The target was the cyanobacterial photosystem II reaction center Psb28 protein.

Target sequence: MTARIQLAIGIDEEASDVKITRSKDGDTSVAVFFFESPNCMTGPNAATNEILGMYMIDEEGEIITRNVNAKFINGKSAGIEAIHKINGQYEWERFLRFMNRYAEANGMSLNKA

Starting nanobody, numbered sequentially: DVQLVESGGGVVQPGGSLRLSCVASGYTSSFYGPGWYRQAPGKEREKVAHIPNEDFVFYADSAKGRFTISRDESKNTVYLQMNSLRPEDTAAYYCRARRGYDAEAYWGQGTLVTVSS

Modelled complex:
């Protein structure tokens, strides 16, 4: 059960950047994922893929956001931005477990600063 | 325009330490997602460390425990403290960050790190 992110069903993606913002009281957080050259848009099946959201998939199941947006710089496509809102401690802890697993699957480790 | 300038590379023996600095110029307060990448001869550029926010950092498995990324917002500077250096750490090291949450990423010109006995 390898943790993965998909924008199109069955096509694994590697996020280019992740920005995480937490509220002062810690009750809400927003994670913004950016994909500069998503596999679903640049691979052999690019014309047939449908982007329905961002699926964060691991052995515990799926975390889904439908807030995905195309980004443009000077009129040219610059990638996909996905915004995931995290409400409450249970969602936050679930998200962190996913992020740790996803980092490990990509040869990275997530640590507290 | 915004520019990232790395410094601190050099030649060091195995087991040694170096501290890389990356200074952002061009008066931006919107830099986020800063990170360090490296490219060894004949290899693809790989992520070494990345700061998604104030509370978390990502490290490549090859760097974990030996490298520490940090940020000084008041100086628009990102650091990479590299300890216990090994010959396989030899590479050009590049700083990268984004302006605001915009898609455009900025890269430095790189600083060379050579680890050899």
């Amino acid at each position: 059960m390898t943790a993965r992110i998909q924008l199109a069903i069955g096509i694994d993606e590697e996020a280019s950047d992740v920005k995480i913002t937490r509220s002062k009281d810690g009750d809400t957080s927003v994670a913004v994922f950016f994909f500069e050259s998503p596999n679903c848009m640049t691979g052999p099946n690019a014309a047939t893929n449908e982007i329905l959201g961002m699926y964060m998939i691991d052995e515990e199941g799926e975390i889904i956001t439908r807030n995905v947006n195309a980004k443009f710089i000077n009129g040219k496509s610059a990638g996909i931005e996905a915004i995931h809102k995290i409400n409450g401690q249970y969602e936050w802890e679930r998200f962190l477990r996913f992020m740790n697993r996803y980092a490990e699957a990509n040869g990275m480790s997530l640590n507290k600063a | 325009d915004v520019q990232l300038v790395e410094s601190g590379g050099g030649v060091v023996q195995p087991g040694g330490s170096l501290r890389l600095s990356c200074v952002a110029s061009g008066y931006t307060s919107s830099f986020y997602g800063p990170g360090w990448y490296r490219q060894a001869p004949g290899k693809e550029r790989e992520k070494v460390a990345h700061i998604p926010n104030e509370d978390f950092v990502f490290y490549a498995d090859s760097a974990k425990g030996r490298f520490t990324i940090s940020r000084d917002e008041s100086k628009n500077t990102v650091y990479l403290q590299m300890n216990s250096l090994r010959p396989e750490d030899t590479a050009a090291y590049y700083c990268r960050a984004r302006r605001g949450y915009d898609a455009e990423a900025y890269w430095g010109q790189g600083t060379l790190v050579t680890v050899s006995s």

All structures and outcomes below were computed predictions, and none was tested experimentally.

## Mutant 1

Binder arginine 98, in CDR3, was changed to lysine. The arginine had rested against target Asp17 and Phe34 and formed salt bridges with Asp17 and Glu36. With lysine in place, the binder was predicted to fall far short of its parent, the starting design. No reliable complex emerged, suggesting that positive charge alone could not replace arginine's broad guanidinium group.

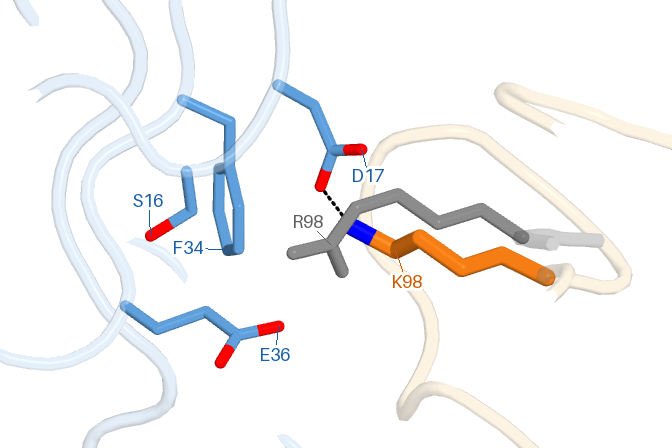
Arginine 98 (gray) to lysine (orange), with target Ser16, Asp17, Phe34 and Glu36 (blue). Only one of the repeated predictions is pictured each time, with dashes for its possible hydrogen bonds; the text follows the consensus of the predictions, so the two can differ.

## Mutant 2

The binder replacements were asparagine 53 to phenylalanine and phenylalanine 56 to asparagine in CDR2, and arginine 96 to asparagine in CDR3. Asn53 had touched target Ile20; Phe56 had touched Trp92, Leu96, Leu110 and Lys112; and Arg96 had paired with Asp17 and Glu36. The predicted effect on binding was strongly negative. The binder could not be placed confidently, perhaps because both hydrophobic packing and salt bridges were removed.

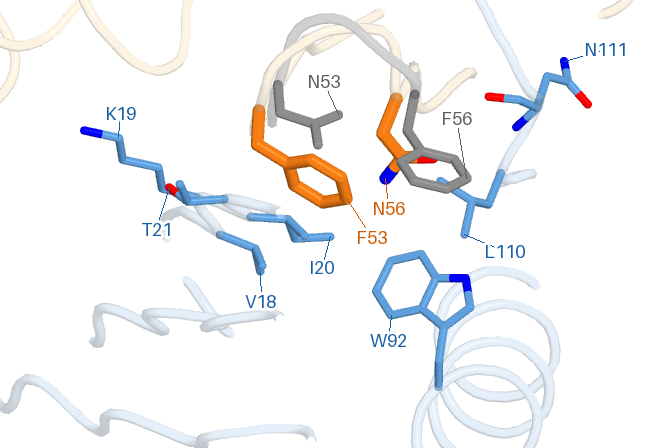
Phenylalanine 56 to asparagine and asparagine 53 to phenylalanine, overlaid on the parent's pose, with target Ile20, Trp92 and Leu110.

## Mutant 3

Binder glutamate 54, a CDR2 residue that only grazed target Ala113, was changed to leucine. The computed change in binding was a large decrease. No dependable binding mode was found, and the glutamate's marginal contact did not explain the loss.

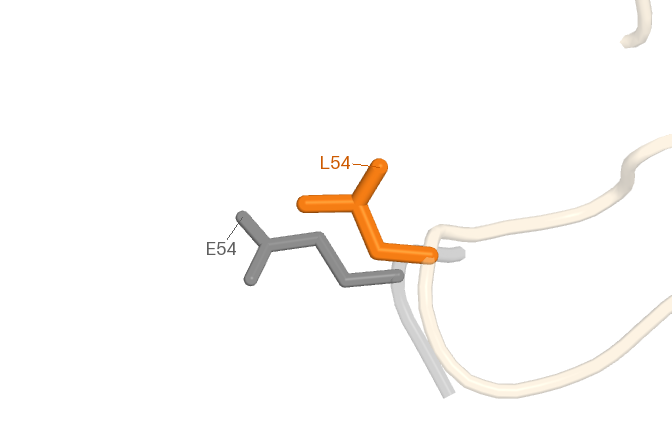
Glutamate 54 to leucine, with no target residue near enough to draw.

## Mutant 4

Binder arginine 98, the partner of target Asp17, Phe34 and Glu36, was changed to tyrosine. In the model, this mutant seemed to bind far less strongly than the parent. Its placement was uncertain; presumably an uncharged ring, though compatible with Phe34, could not satisfy the carboxylates.

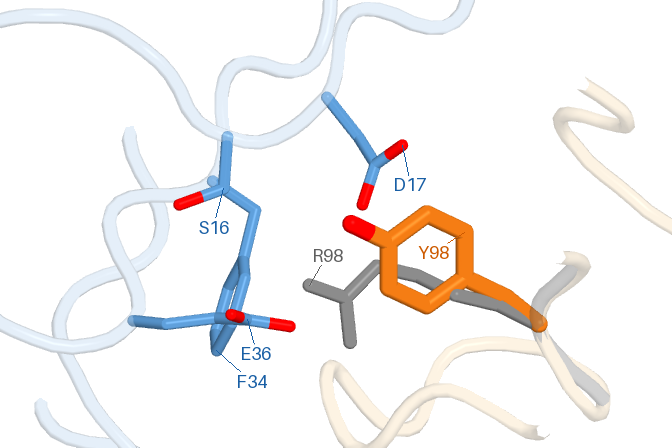
Arginine 98 to tyrosine, overlaid on the parent's pose, with target Asp17, Phe34 and Glu36.

## Mutant 5

Binder aspartate 55 was changed to glycine, arginine 96 to glutamine and tyrosine 101 to phenylalanine. Asp55 had shared a backbone hydrogen bond with target Ala113, Arg96 had bridged Asp17 and Glu36, and Tyr101 had brushed Lys71 and Glu81. When these were introduced, the predicted verdict was severe impairment. No credible complex resulted. Losing the Arg96 charge was a plausible cause but was not isolated.

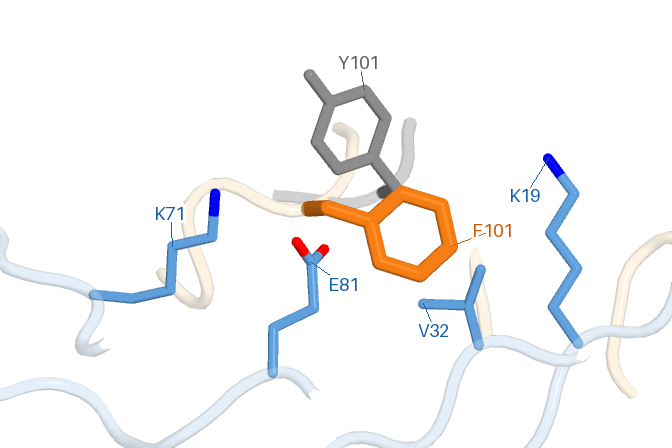
Tyrosine 101 to phenylalanine, with target Lys19, Val32, Lys71 and Glu81.

## Mutant 6

In CDR2, aspartate 55 was changed to tyrosine and phenylalanine 58 to threonine. Asp55 had bonded to the backbone of target Ala113, and Phe58 had lain against Met99, Ala103 and Leu110. Relative to the parent, the mutant was expected to bind much worse. Its position was unresolved, possibly because threonine was too small and polar for that hydrophobic patch.

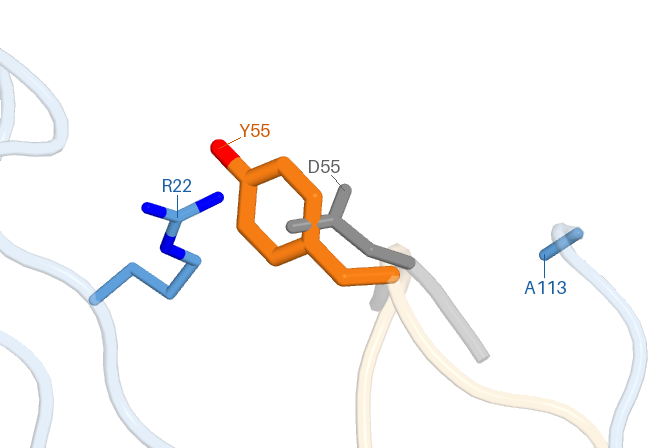
Aspartate 55 to tyrosine, overlaid on the parent's pose, with target Arg22 and Ala113.

## Mutant 7

Binder asparagine 53 was changed to aspartate and phenylalanine 56 to leucine. Asn53 had touched target Ile20, and Phe56 had touched Trp92, Leu96, Leu110 and Lys112. With both in place, the modelled binder appeared to outbind the parent, and it became the new parent. Asp53 still met Ile20, while Leu56 retained only Trp92 and Leu110. Leucine may have fitted more comfortably, but the contacts did not explain the gain or assign it to either replacement.

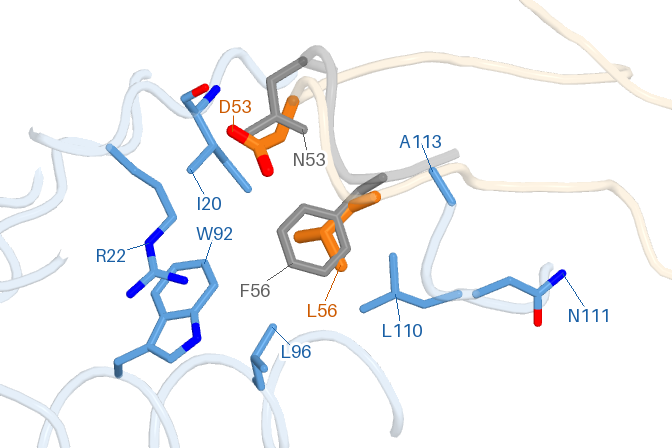
Phenylalanine 56 to leucine and asparagine 53 to aspartate, with target Ile20, Trp92, Leu96 and Leu110.

## Mutant 8

Binder proline 52, in CDR2, was changed to valine and arginine 98 to leucine. Pro52 had touched target Val18 and shared a backbone hydrogen bond with Ile20; Arg98 had engaged Asp17, Phe34 and Glu36. The predicted effect on binding was negative. Val52 kept the backbone bond, and Leu98 still lay against Asp17 and Phe34 but formed no salt bridges. That loss probably outweighed new contacts from binder His50 and Tyr59 to target Asp17 and Asn111, respectively.

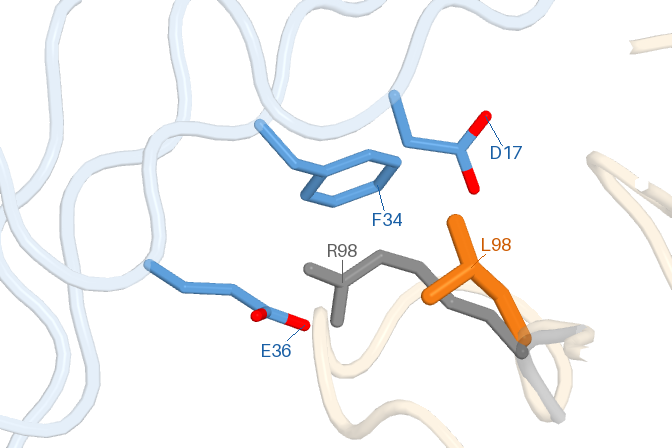
Arginine 98 to leucine, with target Asp17, Phe34 and Glu36.

## Mutant 9

Binder phenylalanine 58, which had covered target Met99, Ala103 and Leu110, was changed to threonine alone. The computed change in binding was a steep decrease. No reliable complex was obtained, supporting the inference that this patch needed a large nonpolar side chain.

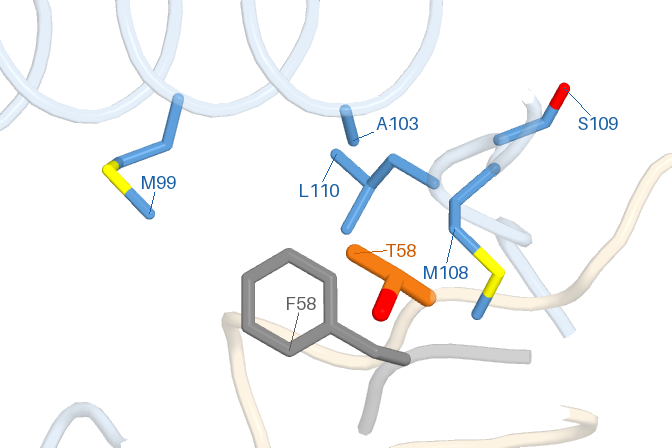
Phenylalanine 58 to threonine, with target Met99, Ala103, Met108 and Leu110.

## Mutant 10

Binder tyrosine 101, a CDR3 residue in faint contact with target Phe34 and Glu81, was changed to glycine. The mutant was predicted to bind far more strongly than the parent and was carried forward. Gly101 only skimmed Glu81, but in CDR1, Ser30 gained a backbone hydrogen bond to target Lys19, and Tyr32 gained packing against Asp17 and Val18. Removing a bulky, little-used ring may have let CDR1 settle closer.

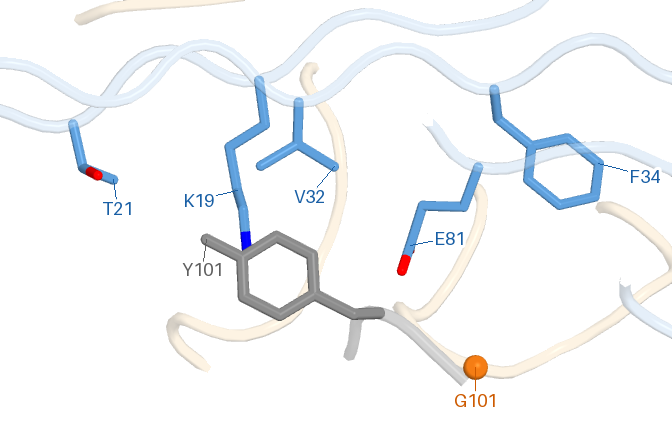
Tyrosine 101 to glycine, with target Lys19, Val32, Phe34 and Glu81.

## Mutant 11

Binder aspartate 53 was changed to glutamine, arginine 96 to lysine and aspartate 102 to glycine. Asp53 had touched target Ile20, Arg96 had bonded to Asp17, Glu36 and the Ser16 backbone, and Asp102 had grazed Phe34. When these were introduced, the predicted verdict was essentially no change, and the parent was retained. Gln53 still met Ile20, Lys96 kept only the Asp17 salt bridge, and Gly102 had no stable contact. Binder Glu104 left target Ile73, while a new backbone hydrogen bond from binder Gly101 to target Glu81 may have offset the losses.

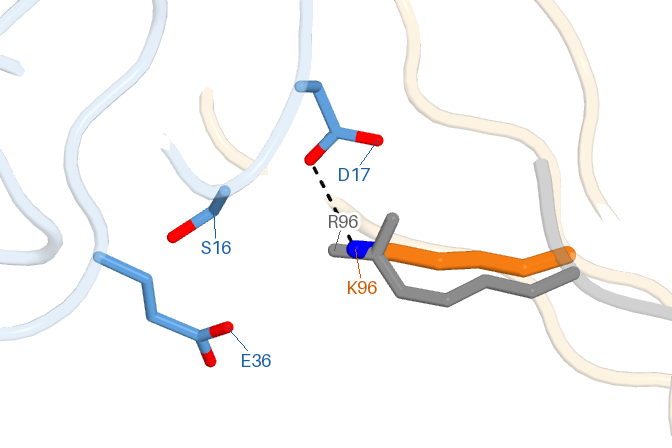
Arginine 96 to lysine, with target Ser16, Asp17 and Glu36.

## Mutant 12

Binder proline 52 was changed to leucine, aspartate 53 to alanine and glycine 100 to aspartate. Pro52 had contacted target Val18 and Ile20, Asp53 had touched Ile20, and Gly100 had lacked a steady partner. Relative to the parent, the mutant was expected to bind better, and it took the parent's place. Leu52 kept the Val18 packing and Ile20 backbone bond, Ala53 met Ile20, and Asp100 formed a salt bridge with target Lys19. Framework Lys47 and Asp61 gained contacts with target Ala15 and Met108, although binder Ser30 lost its bond to Lys19. Either nonpolar residues beside Ile20 or the new charge pair could have helped.

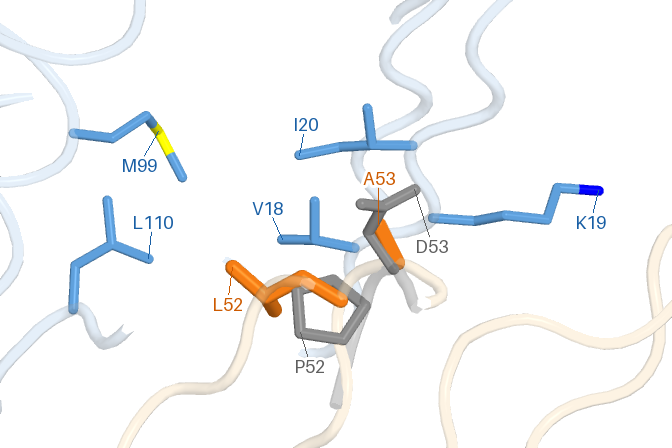
Proline 52 to leucine and aspartate 53 to alanine, with target Val18, Lys19 and Ile20.

## Mutant 13

Binder valine 57 was changed to threonine and glutamate 104 to proline. Val57 had met target Asn111 through packing and a backbone hydrogen bond, and Glu104 had touched Ile73. With both in place, the modelled binder appeared to match the parent, which was kept. The backbone bond and the Ile73 contact persisted, perhaps explaining the tolerance. Binder Leu56 reached target Leu96, while binder Asp100 and Ala103 lost target Lys19 and Ile73, respectively.

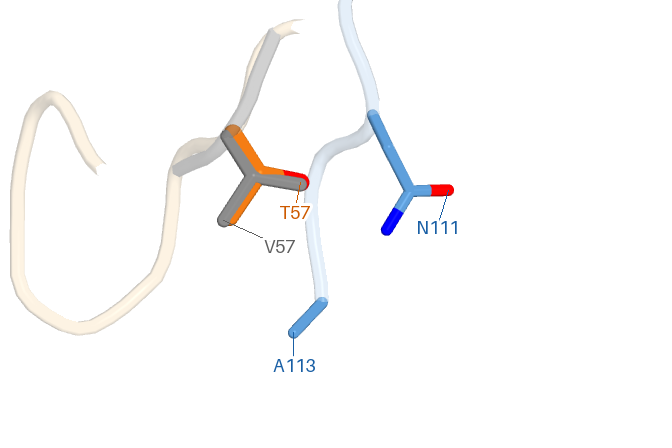
Valine 57 to threonine, with target Asn111 and Ala113.

## Mutant 14

Binder tyrosine 32 was changed to serine, alanine 53 to aspartate and valine 57 to threonine. Tyr32 had spanned target Asp17, Val18, Lys19, Val32 and Phe34 and hydrogen-bonded to Glu81; Ala53 and Val57 had met Ile20 and Asn111. In the model, this mutant seemed to bind about as strongly as the parent and was not adopted. Ser32 touched only Lys19, and binder Gly33 lost its backbone bond to target Val18. New contacts from binder Phe31, Leu52 and Leu56 to target Lys19, Ile20 and Leu96 may have compensated.

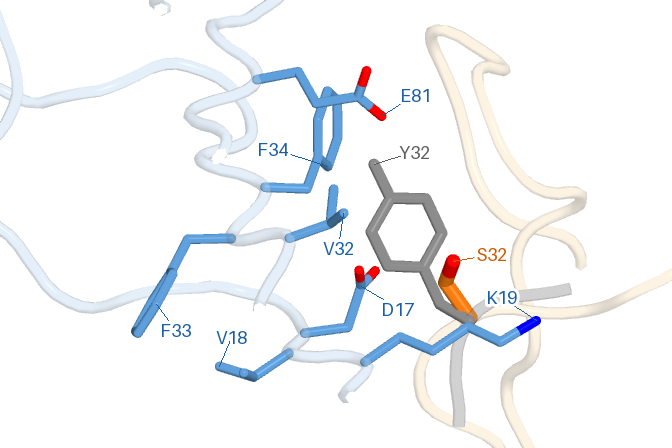
Tyrosine 32 to serine, with target Asp17, Val18, Lys19, Phe34 and Glu81.

## Mutant 15

Binder valine 57 was changed to leucine and arginine 98 to lysine. Val57 had contacted target Asn111, and Arg98 had engaged Asp17, Phe34 and Glu36. When these were introduced, the predicted verdict was impairment. Leu57 kept the backbone bond and touched target Ala113. Lys98 lay against Asp17 and Phe34 without either salt bridge, the likelier cause given mutant 1.

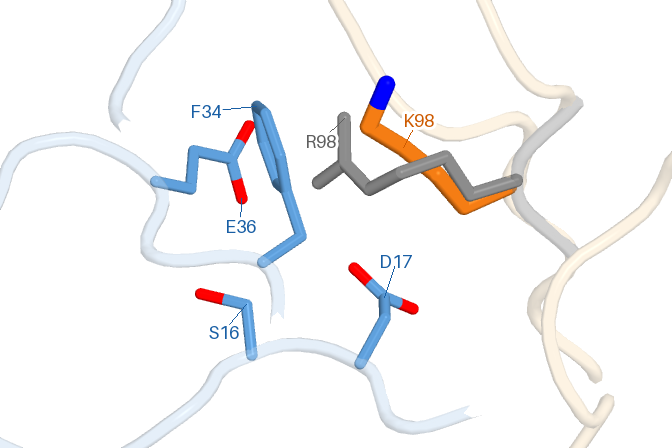
Arginine 98 to lysine, with target Ser16, Asp17, Phe34 and Glu36.

## Mutant 16

Binder glutamate 104, which had rested on target Ile73, was changed to proline alone. Relative to the parent, the mutant was expected to bind about the same and was not adopted. Pro104 still touched Ile73, although binder Ala103 no longer did. The salt bridge from binder Asp100 to target Lys19 again disappeared, suggesting that it contributed little.

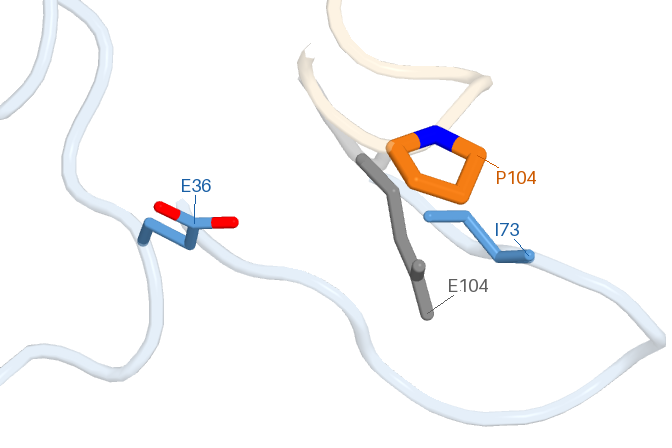
Glutamate 104 to proline, with target Glu36 and Ile73.

## Final design and target preferences

Mutant 12 was the best design, with a confidently modelled interface and far better predicted binding than the start. It carried Leu52, Ala53, Leu56, Asp100 and Gly101.

Final sequence: DVQLVESGGGVVQPGGSLRLSCVASGYTSSFYGPGWYRQAPGKEREKVAHILAEDLVFYADSAKGRFTISRDESKNTVYLQMNSLRPEDTAAYYCRARRDGDAEAYWGQGTLVTVSS

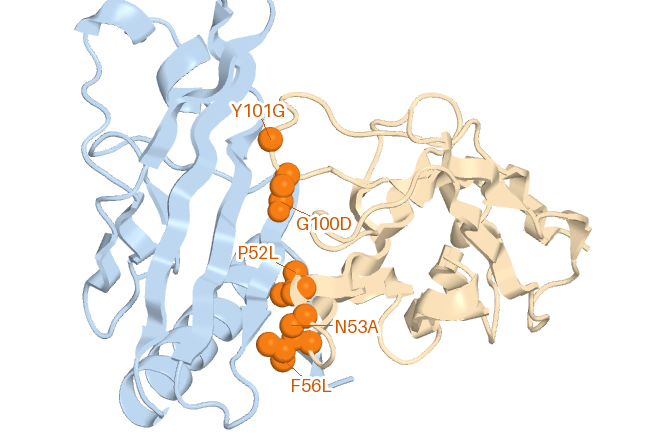
The final complex, with the target pale blue, the binder pale orange and side chains differing from the start as orange spheres.

The predictions favored a binder whose CDR2 backbone paired with target Ile20, Ser109, Asn111 and Ala113, with hydrophobic side chains alongside: leucine at 56 against target Trp92 and Leu110, and phenylalanine at 58 against Met99, Ala103 and Leu110. Facing target Asp17 and Glu36, they favored arginine specifically at binder position 98 and probably a positive charge at 96, where lysine was tolerated in combination. Glycine was strongly preferred to tyrosine at 101, whereas positions 32, 53, 57 and 104 accepted some variation, mostly in combined mutants.

The predictions argued against lysine, leucine or tyrosine at binder position 98, threonine at 58 and, for reasons the contacts did not reveal, leucine at 54.